# Single changes to a nanobody against a TfoX N-terminal domain-containing protein

The target is a bacterial TfoX N-terminal domain-containing protein.

Target sequence: MPRKPAGKSTLKSNRTSVRKSAPAPDRKSDGFTEFVLDQLAEVRGVTCRAMFGGYGLYQNATFFGIIHRGRLYFKTDERTRTAYVARGMKPFRPNSKQTLKSYYEVPVEVIEDAEQLVTWATQASA

Starting nanobody, numbered sequentially rather than by an antibody scheme: EVQLVESGGGLVQPGGSLRLSCAASGFISSLPTMGWFRQAPGQEREFVALIRLSSGSTDYSDSAKGRFTISRDNAKNTVYLQMNSLKPEDTGVYFCAATKEDFSFTHIDLFDYWGQGTQVTVSS

The predicted pose of the binder on its target:
């Protein structure tokens, strides 16, 4: 019994068209995305899929992170969020009108330290 | 934990109407965003409508606009989907979904809580 249906998005992202301030979707973050995926190489089952003009990160079927405009965000809960806030990180704002309050930017020093990044990613996907 | 219970599905002729309900229970915190997805046989689950509790703002798929209306009863953590002018292509299982995030994004993976679904069948 799934807690939520595992599956592909069945929706076109039509709400971000026309009048939104959404930037052009891009995979031009290939260098940063490749770096993040390389840093996470020991985490089994990590994949990414296009999302919000960037990428969504999955461990197997569990969505745990977002790459958008050269920044990385991980899903947090009450326990894990403290470490992000302590480092001055802010929640993900995909546009000027919306904030995903559970997803916080991963600090550069964590991204650049593969052992720390794996630890934080494992917490986010748990 | 959080449970979402859909009701109101059934068999209806083309052009008819149905009103779906989704009640959240077992959870005392608010669910800032609730919505509906549907799945036709052999198809992937697709977004239908959502409503943000904080602002009352709504969003609809292209196929739902003009025919479906999502609304809410804040006191009961219940949302409704009024479906009018139903067509055979609206046939499917309708799932209530919710998240603690306050947004209007329609991507299926952002919704953490799901109901069991209610069958809607539109046939003559």
């Amino acid at each position: 019994m799934p807690r939520k249906p595992a599956g592909k998005s069945t929706l076109k992202s039509n709400r971000t068209s026309v009048r939104k301030s959404a930037p052009a979707p891009d995979r031009k973050s290939d260098g940063f995305t490749e770096f993040v995926l390389d840093q996470l190489a020991e985490v089994r089952g990590v994949t990414c899929r296009a999302m919000f003009g960037g990428y969504g990160l999955y461990q197997n079927a569990t969505f745990f992170g977002i790459i958008h405009r050269g920044r990385l965000y991980f899903k947090t809960d009450e326990r894990t969020r403290t470490a992000y806030v302590a480092r001055g990180m802010k929640p993900f704002r995909p546009n000027s009108k919306q904030t995903l309050k559970s997803y916080y930017e991963v600090p550069v020093e964590v991204i650049e330290d593969a052992e720390q990044l794996v630890t934080w990613a494992t917490q986010a996907s748990a | 934990e959080v449970q979402l219970v859909e009701s109101g599905g059934g068999l209806v002729q083309p052009g008819g109407s149905l009103r779906l309900s989704c009640a959240a229970s077992g959870f005392i915190s608010s669910l800032p965003t609730m919505g509906w997805f549907r799945q036709a046989p052999g198809q992937e689950r697709e977004f239908v409508a959502l409503i943000r509790l904080s602002s009352g703002s709504t969003d609809y798929s292209d196929s739902a606009k003009g025919r479906f209306t999502i609304s809410r009863d804040n006191a009961k953590n219940t949302v409704y989907l009024q479906m009018n002018s139903l067509k055979p292509e609206d046939t499917g299982v309708y799932f209530c979904a919710a998240t603690k995030e306050d947004f209007s994004f329609t991507h299926i993976d952002l919704f953490d809580y799901w109901g069991q679904g209610t069958q809607v069948t539109v046939s003559s």

All structures and binding outcomes here are computational predictions, and none has been measured.

## Asp109Trp

The first mutant replaces Asp109 in the nanobody's CDR3, which hydrogen-bonds to the target's Tyr58 and rests against that ring and Phe63. It is predicted to bind worse than the starting design, which remains the incumbent.

Tryptophan cannot be placed reliably, so its contacts are unknown. A bulky indole probably fits poorly where a small carboxylate meets the tyrosine hydroxyl.

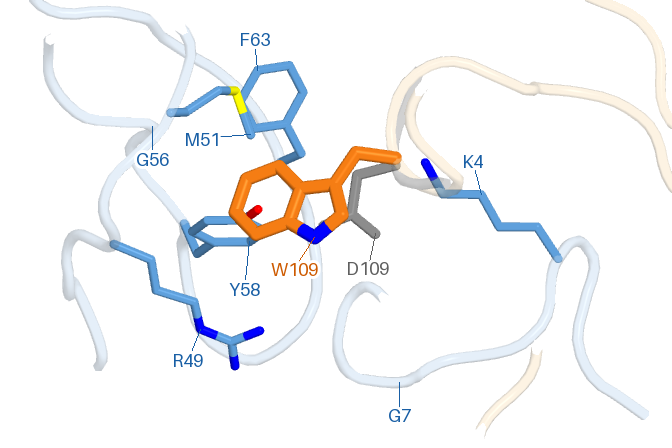
Asp109Trp overlaid on the earlier pose, with the old side chain gray, the new one orange and target residues, including Met51, Tyr58 and Phe63, blue. In every panel, a dashed line is a polar contact in that particular model; a bond that most other predictions lack is treated as absent in the text.

## Glu101His

Glu101 in CDR3 lies along the target loop of Leu100, Lys101 and Ser102, hydrogen-bonding to the backbone of Lys101 and Ser102 and to the serine's side chain. With histidine in its place, predicted affinity falls, and glutamate stays.

The model gives no dependable binding geometry. Backbone NH groups and a hydroxyl are natural partners for a carboxylate, which an imidazole ring is unlikely to imitate.

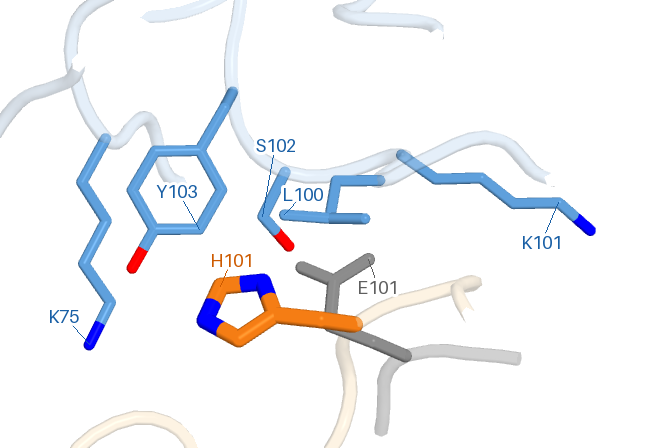
Glu101His overlaid on the earlier pose, beside target Leu100, Lys101 and Ser102.

## Asp102Glu

This change lengthens CDR3's Asp102, which only grazes the target's Thr99, by one methylene. The modelled interface deteriorates, so the incumbent stands.

The mutant's placement is uncertain. Since the charge is preserved and the original contact is so faint, the contacts do not explain the result.

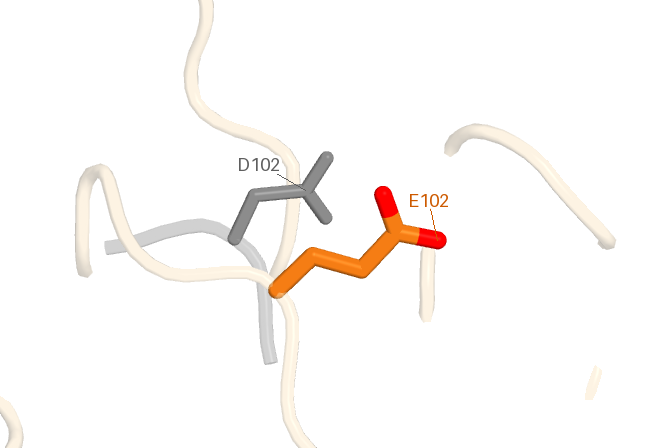
Asp102Glu, with no target residue near enough to be drawn.

## Asp59Ser

Asp59, in CDR2, has no lasting contact with the target. Changing it to serine is predicted to boost binding, and this mutant becomes the incumbent.

Serine makes no lasting contact either, but the nanobody shifts on the target. Removing a negative charge may act indirectly, through CDR2 conformation or electrostatics, though no direct interaction accounts for the gain.

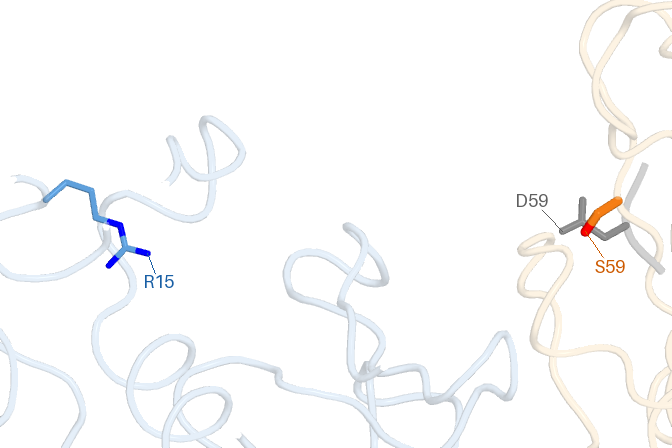
Asp59Ser, shown with the target's Arg15.

## Leu110Ile

In the incumbent, CDR3's Leu110 sits against the target's Phe52 and Phe63. Its isomer isoleucine is predicted to destabilize the complex and is not kept.

No trustworthy arrangement emerges for the mutant. The two side chains are similarly hydrophobic, so shape is the likely cause: isoleucine branches next to the backbone and may meet the aromatic rings less snugly.

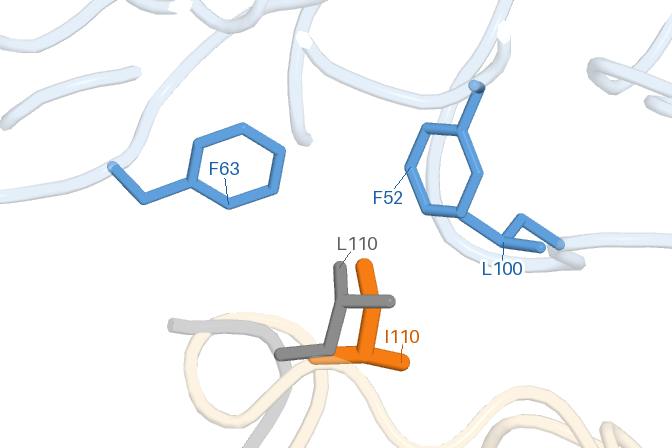
Leu110Ile among target Phe52, Phe63 and Leu100.

## Ser104Leu

Here leucine replaces CDR3's Ser104, which hydrogen-bonds to Gln98 in a target loop. Predicted affinity falls sharply, and serine is retained.

The new contacts cannot be read with any certainty. Leucine has no polar group to offer the glutamine's amide, and its greasy bulk is probably ill suited to this polar spot.

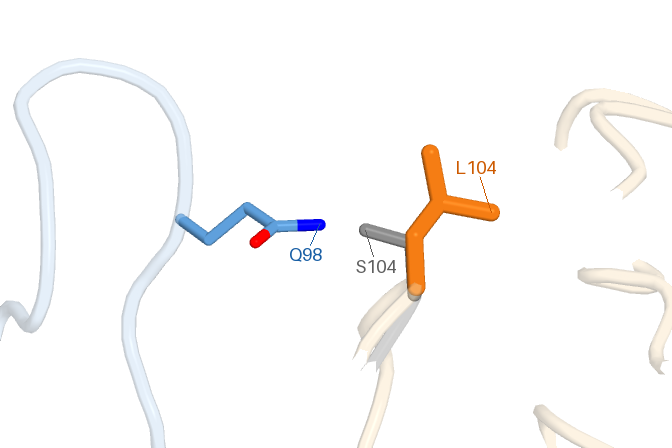
Ser104Leu overlaid on the earlier pose, next to target Gln98.

## Arg52Leu

Arg52 in CDR2 brushes the target's Gln98. The mutant carrying leucine here is predicted to bind worse, leaving the incumbent in place.

Leucine finds no consistent partner, the nanobody moves, and its Glu101 gains a contact with target Tyr103. The long, polar arginine may help set the binding orientation. An added contact elsewhere does not guarantee a better design.

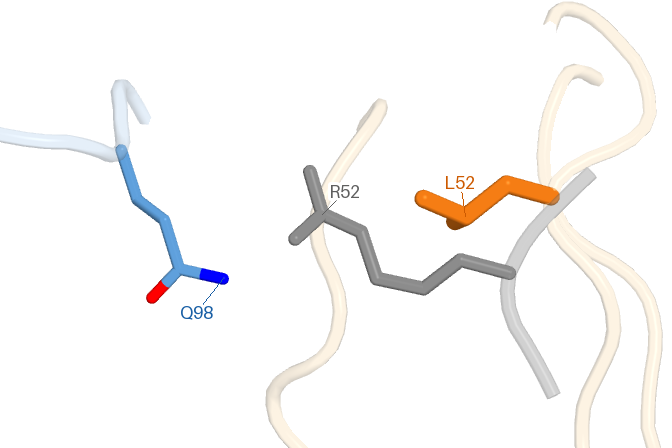
Arg52Leu, shown with target Gln98.

## Phe103Thr

Phe103 in CDR3 leans on the target's Leu100, and this mutant trades its ring for a small, polar threonine. The modelled interface improves, and Phe103Thr joins Asp59Ser in the incumbent.

Thr103 still touches target Leu100 and adds a hydrogen bond to Gln98. Nearby, the backbone of the nanobody's Ser104 now bonds to that same glutamine, and its His107 reaches target Phe52. Threonine probably suits this mixed surface because it has both a methyl for packing and a hydroxyl for hydrogen bonding.

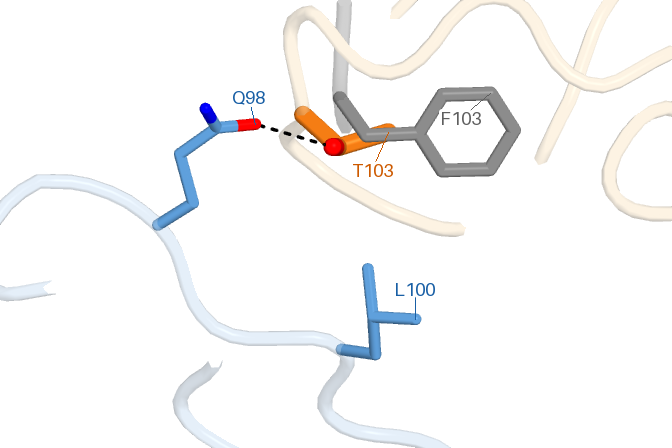
Phe103Thr beside target Gln98 and Leu100.

## Leu110Trp

The nanobody's Leu110 now contacts target Phe52 and Tyr103. Enlarging it to tryptophan is predicted to diminish binding greatly, so leucine remains.

The model cannot settle on how this mutant docks. An aromatic patch might seem to invite another ring, but the rigid indole probably needs more room than is available. As with isoleucine, hydrophobicity alone appears insufficient.

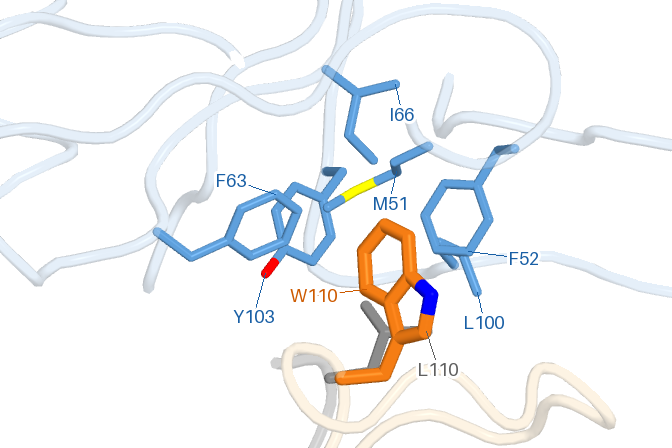
Leu110Trp overlaid on the earlier pose, among target residues including Phe52, Phe63, Leu100 and Tyr103.

## Asp109Tyr

Tyrosine takes the place of the nanobody's Asp109, which still hydrogen-bonds to target Tyr58 and lies against Tyr58 and Phe63. The mutant is predicted to bind far worse and is set aside.

Its contacts are unresolved. Tyrosine can form hydrogen bonds, but its hydroxyl sits much farther from the backbone than aspartate's oxygens. Together with the tryptophan result, this suggests that large rings do not fit, although loss of the charge could also matter.

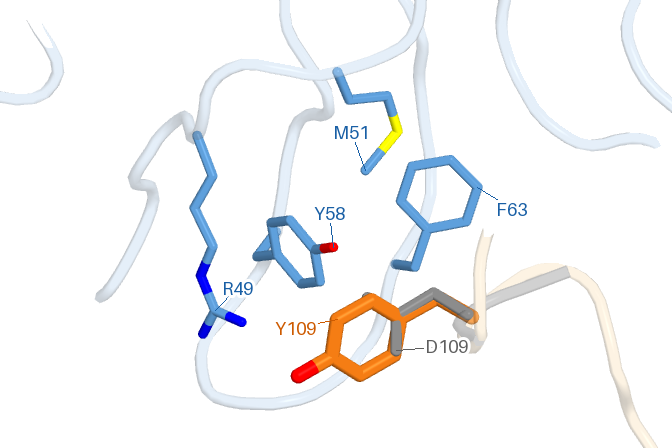
Asp109Tyr overlaid on the earlier pose, with target Arg49, Met51, Tyr58 and Phe63.

## Glu101Trp

In the incumbent, Glu101 touches target Leu100, Ser102 and Tyr103 and keeps its hydrogen bonds to Lys101 and Ser102. When it becomes tryptophan, the modelled interface deteriorates severely, and the change is dropped.

No reliable bound structure results. Indole cannot accept hydrogen bonds as a carboxylate does, and extra hydrophobic surface seems to be no substitute along this loop.

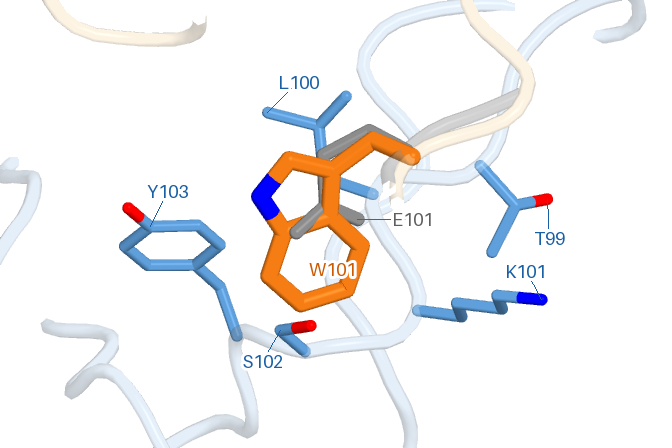
Glu101Trp overlaid on the earlier pose, along target residues Thr99 to Tyr103.

## Thr106Val

Thr106 lies in CDR3 but has no persistent contact with the target. Valine, which keeps its shape while swapping the hydroxyl for a methyl, is predicted to diminish binding, so threonine stays.

Val106 also lacks a steady partner, and the side-chain hydrogen bond from the nanobody's Ser104 to target Gln98 disappears. The threonine hydroxyl may help shape CDR3, which would let it influence the interface from outside.

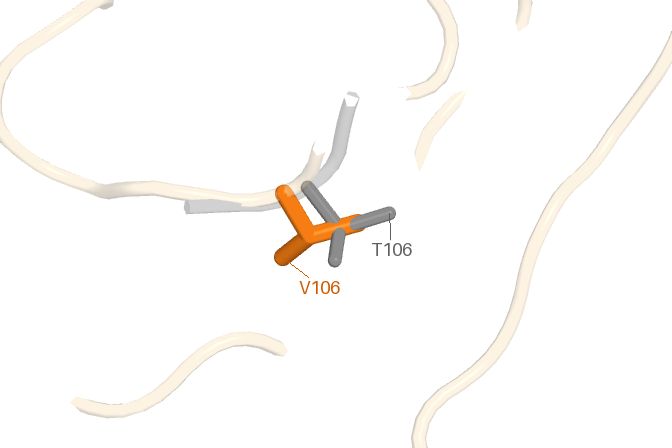
Thr106Val, with no target residue within drawing distance.

## Lys100Trp

The nanobody's Lys100, in CDR3, makes only glancing contact with the target's Lys101. On changing it to tryptophan, predicted affinity falls, and the incumbent holds.

The ring forms no sustained contact, while the nanobody's Leu110 loses touch with target Tyr103. Any benefit from removing one of two neighbouring positive charges seems to be outweighed, perhaps by a disturbance of CDR3.

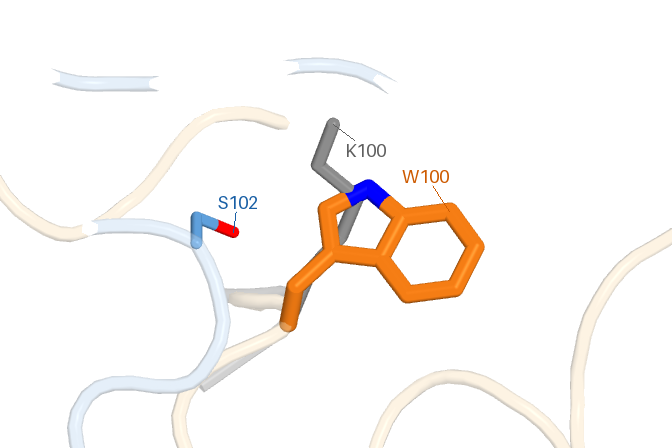
Lys100Trp, shown with target Ser102.

## Ser104Arg

The nanobody's Ser104 now hydrogen-bonds to target Gln98 through both its backbone and its side chain. Arginine at this position is predicted to destabilize the complex and is not carried forward.

Arg104 preserves the backbone bond but loses the side-chain one. Since leucine also fares poorly, the position probably favors a small polar residue, though these mutants do not separate size from hydrogen bonding.

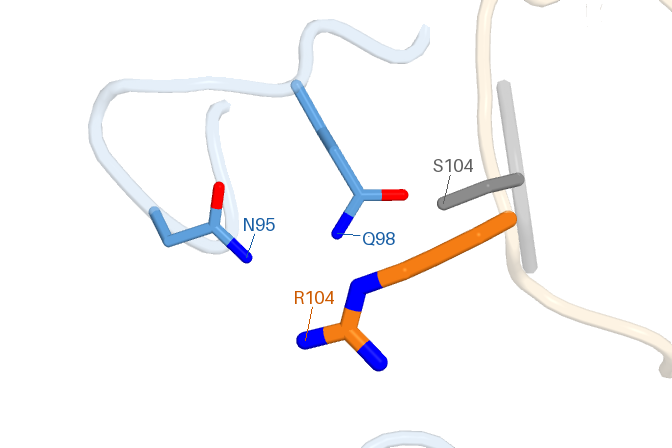
Ser104Arg near target Asn95 and Gln98.

## Glu101Gln

This change turns the carboxylate of the nanobody's Glu101, bonded to target Lys101 and Ser102, into a neutral amide of nearly the same size. Predicted affinity falls steeply, and glutamate is kept.

Although the mutant's binding geometry is uncertain, the comparison is informative because shape hardly changes. Glutamine removes the charge and replaces an accepting oxygen with a donor, so the carboxylate itself is probably what the target loop favors.

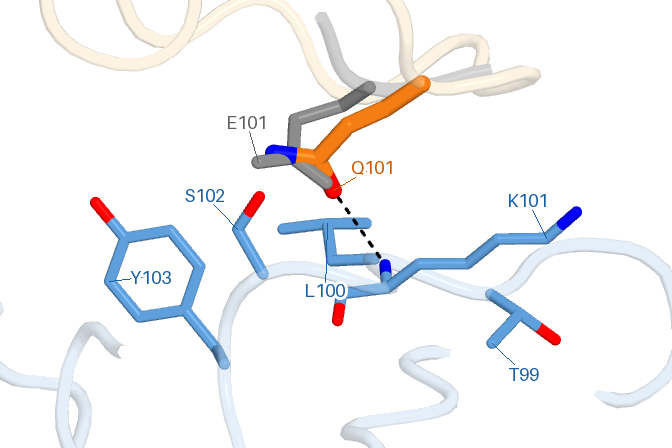
Glu101Gln beside target residues Thr99 to Tyr103.

## Leu110Val

Valine shortens the nanobody's Leu110, which rests on target Phe52 and Tyr103. The modelled interface deteriorates markedly, leaving the incumbent unchanged.

Valine's contacts cannot be assigned, but it likely falls short of the rings. With smaller, larger and differently branched replacements all losing ground, this patch appears to select for leucine's particular reach and shape.

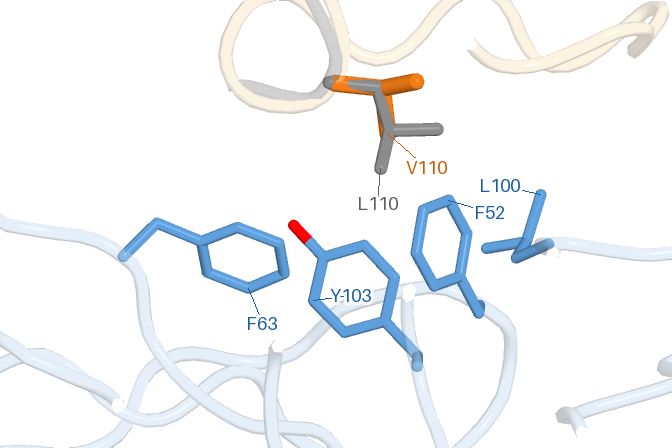
Leu110Val overlaid on the earlier pose, with target Phe52, Phe63, Leu100 and Tyr103.

## Glu101Ala

Alanine trims the nanobody's Glu101, which runs along the target from Leu100 to Tyr103, down to a methyl group. This mutant is predicted to bind much worse and is discarded.

The model offers no convincing placement. Alanine is too small for crowding to be a plausible cause, which again points to the missing carboxylate and its hydrogen bonds.

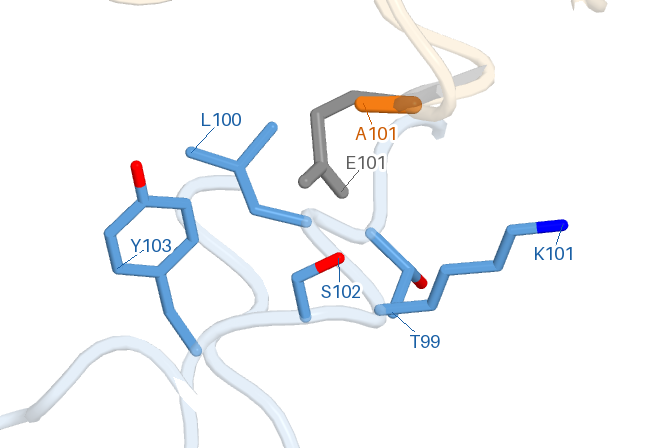
Glu101Ala overlaid on the earlier pose, facing target residues Thr99 to Tyr103.

## Glu101Asp

Aspartate removes one methylene from the nanobody's Glu101, which touches target Leu100, Ser102 and Tyr103 and hydrogen-bonds to Lys101 and Ser102. The change is predicted to stabilize the complex, and it enters the incumbent.

Asp101 keeps the hydrogen bonds and the packing against Leu100 and Ser102, giving up Tyr103. The nanobody's Asp102 gains a backbone-to-backbone hydrogen bond with target Thr99, and its Leu110 regains target Phe63, while its Ser104 loses the side-chain bond to Gln98. The shorter acid probably draws CDR3 closer while preserving the carboxylate that histidine, tryptophan, glutamine and alanine all lack.

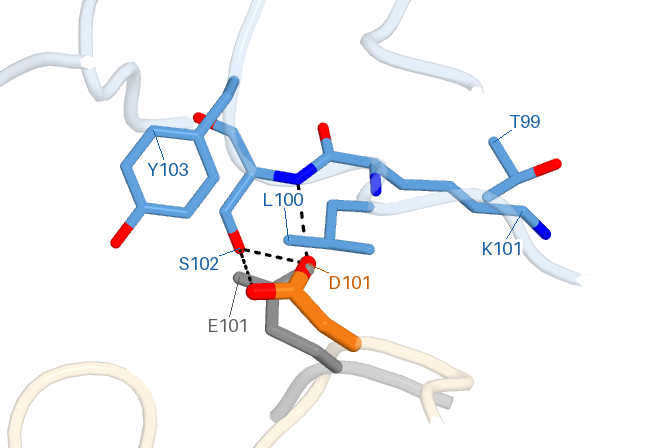
Glu101Asp alongside target residues Thr99 to Tyr103.

## Asp59Ser, Glu101Asp and Phe103Thr together

The best design overall carries these three changes and is predicted to bind far better than the starting nanobody, with a confidently modelled interface.

Its sequence: EVQLVESGGGLVQPGGSLRLSCAASGFISSLPTMGWFRQAPGQEREFVALIRLSSGSTSYSDSAKGRFTISRDNAKNTVYLQMNSLKPEDTGVYFCAATKDDTSFTHIDLFDYWGQGTQVTVSS

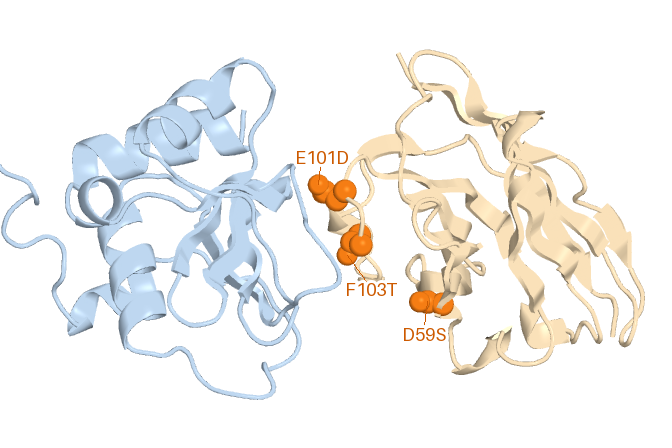
The whole complex, with the target pale blue, the nanobody pale orange and the side chains of Ser59, Asp101 and Thr103 as orange spheres.

## What this target wants from a binder

The predictions favor an interface carried mainly by CDR3, with compact polar residues along the target loop from Gln98 to Ser102. Nanobody position 101 needs a carboxylate, preferably aspartate, to engage the backbone and serine hydroxyl there. Asp102 pairs backbone to backbone with target Thr99, and Thr103 serves both Gln98 and Leu100. Serine is preferred at 104, perhaps for its small size, since only its backbone bond survives in the best design.

On the target's hydrophobic patch, the predictions favor leucine at nanobody position 110, against Phe52, Phe63, Leu100 and Tyr103, and aspartate at 109, bonded to Tyr58. The nanobody's Phe105 lies against target Phe52, Pro94 and Gln98, its His107 meets Met51 and Phe52, and its Asp112 forms a salt bridge with Lys75. These three positions are never varied, so their ideal side chains remain unknown.

Around this core, the models prefer the nanobody's Ser59, Lys100 and Thr106 to the alternatives tried, along with Arg52, which in the best design hydrogen-bonds to the backbone of target Lys97.

The predictions argue against large aromatics at nanobody positions 100, 101, 109 and 110, any loss of the acid at 101, a longer acid at 102, bulk at 104, and branching next to the backbone at 110. Every change that raises predicted affinity here makes a side chain smaller, but at the interface, shrinking appears to help only when the chemistry and reach that the target uses are preserved.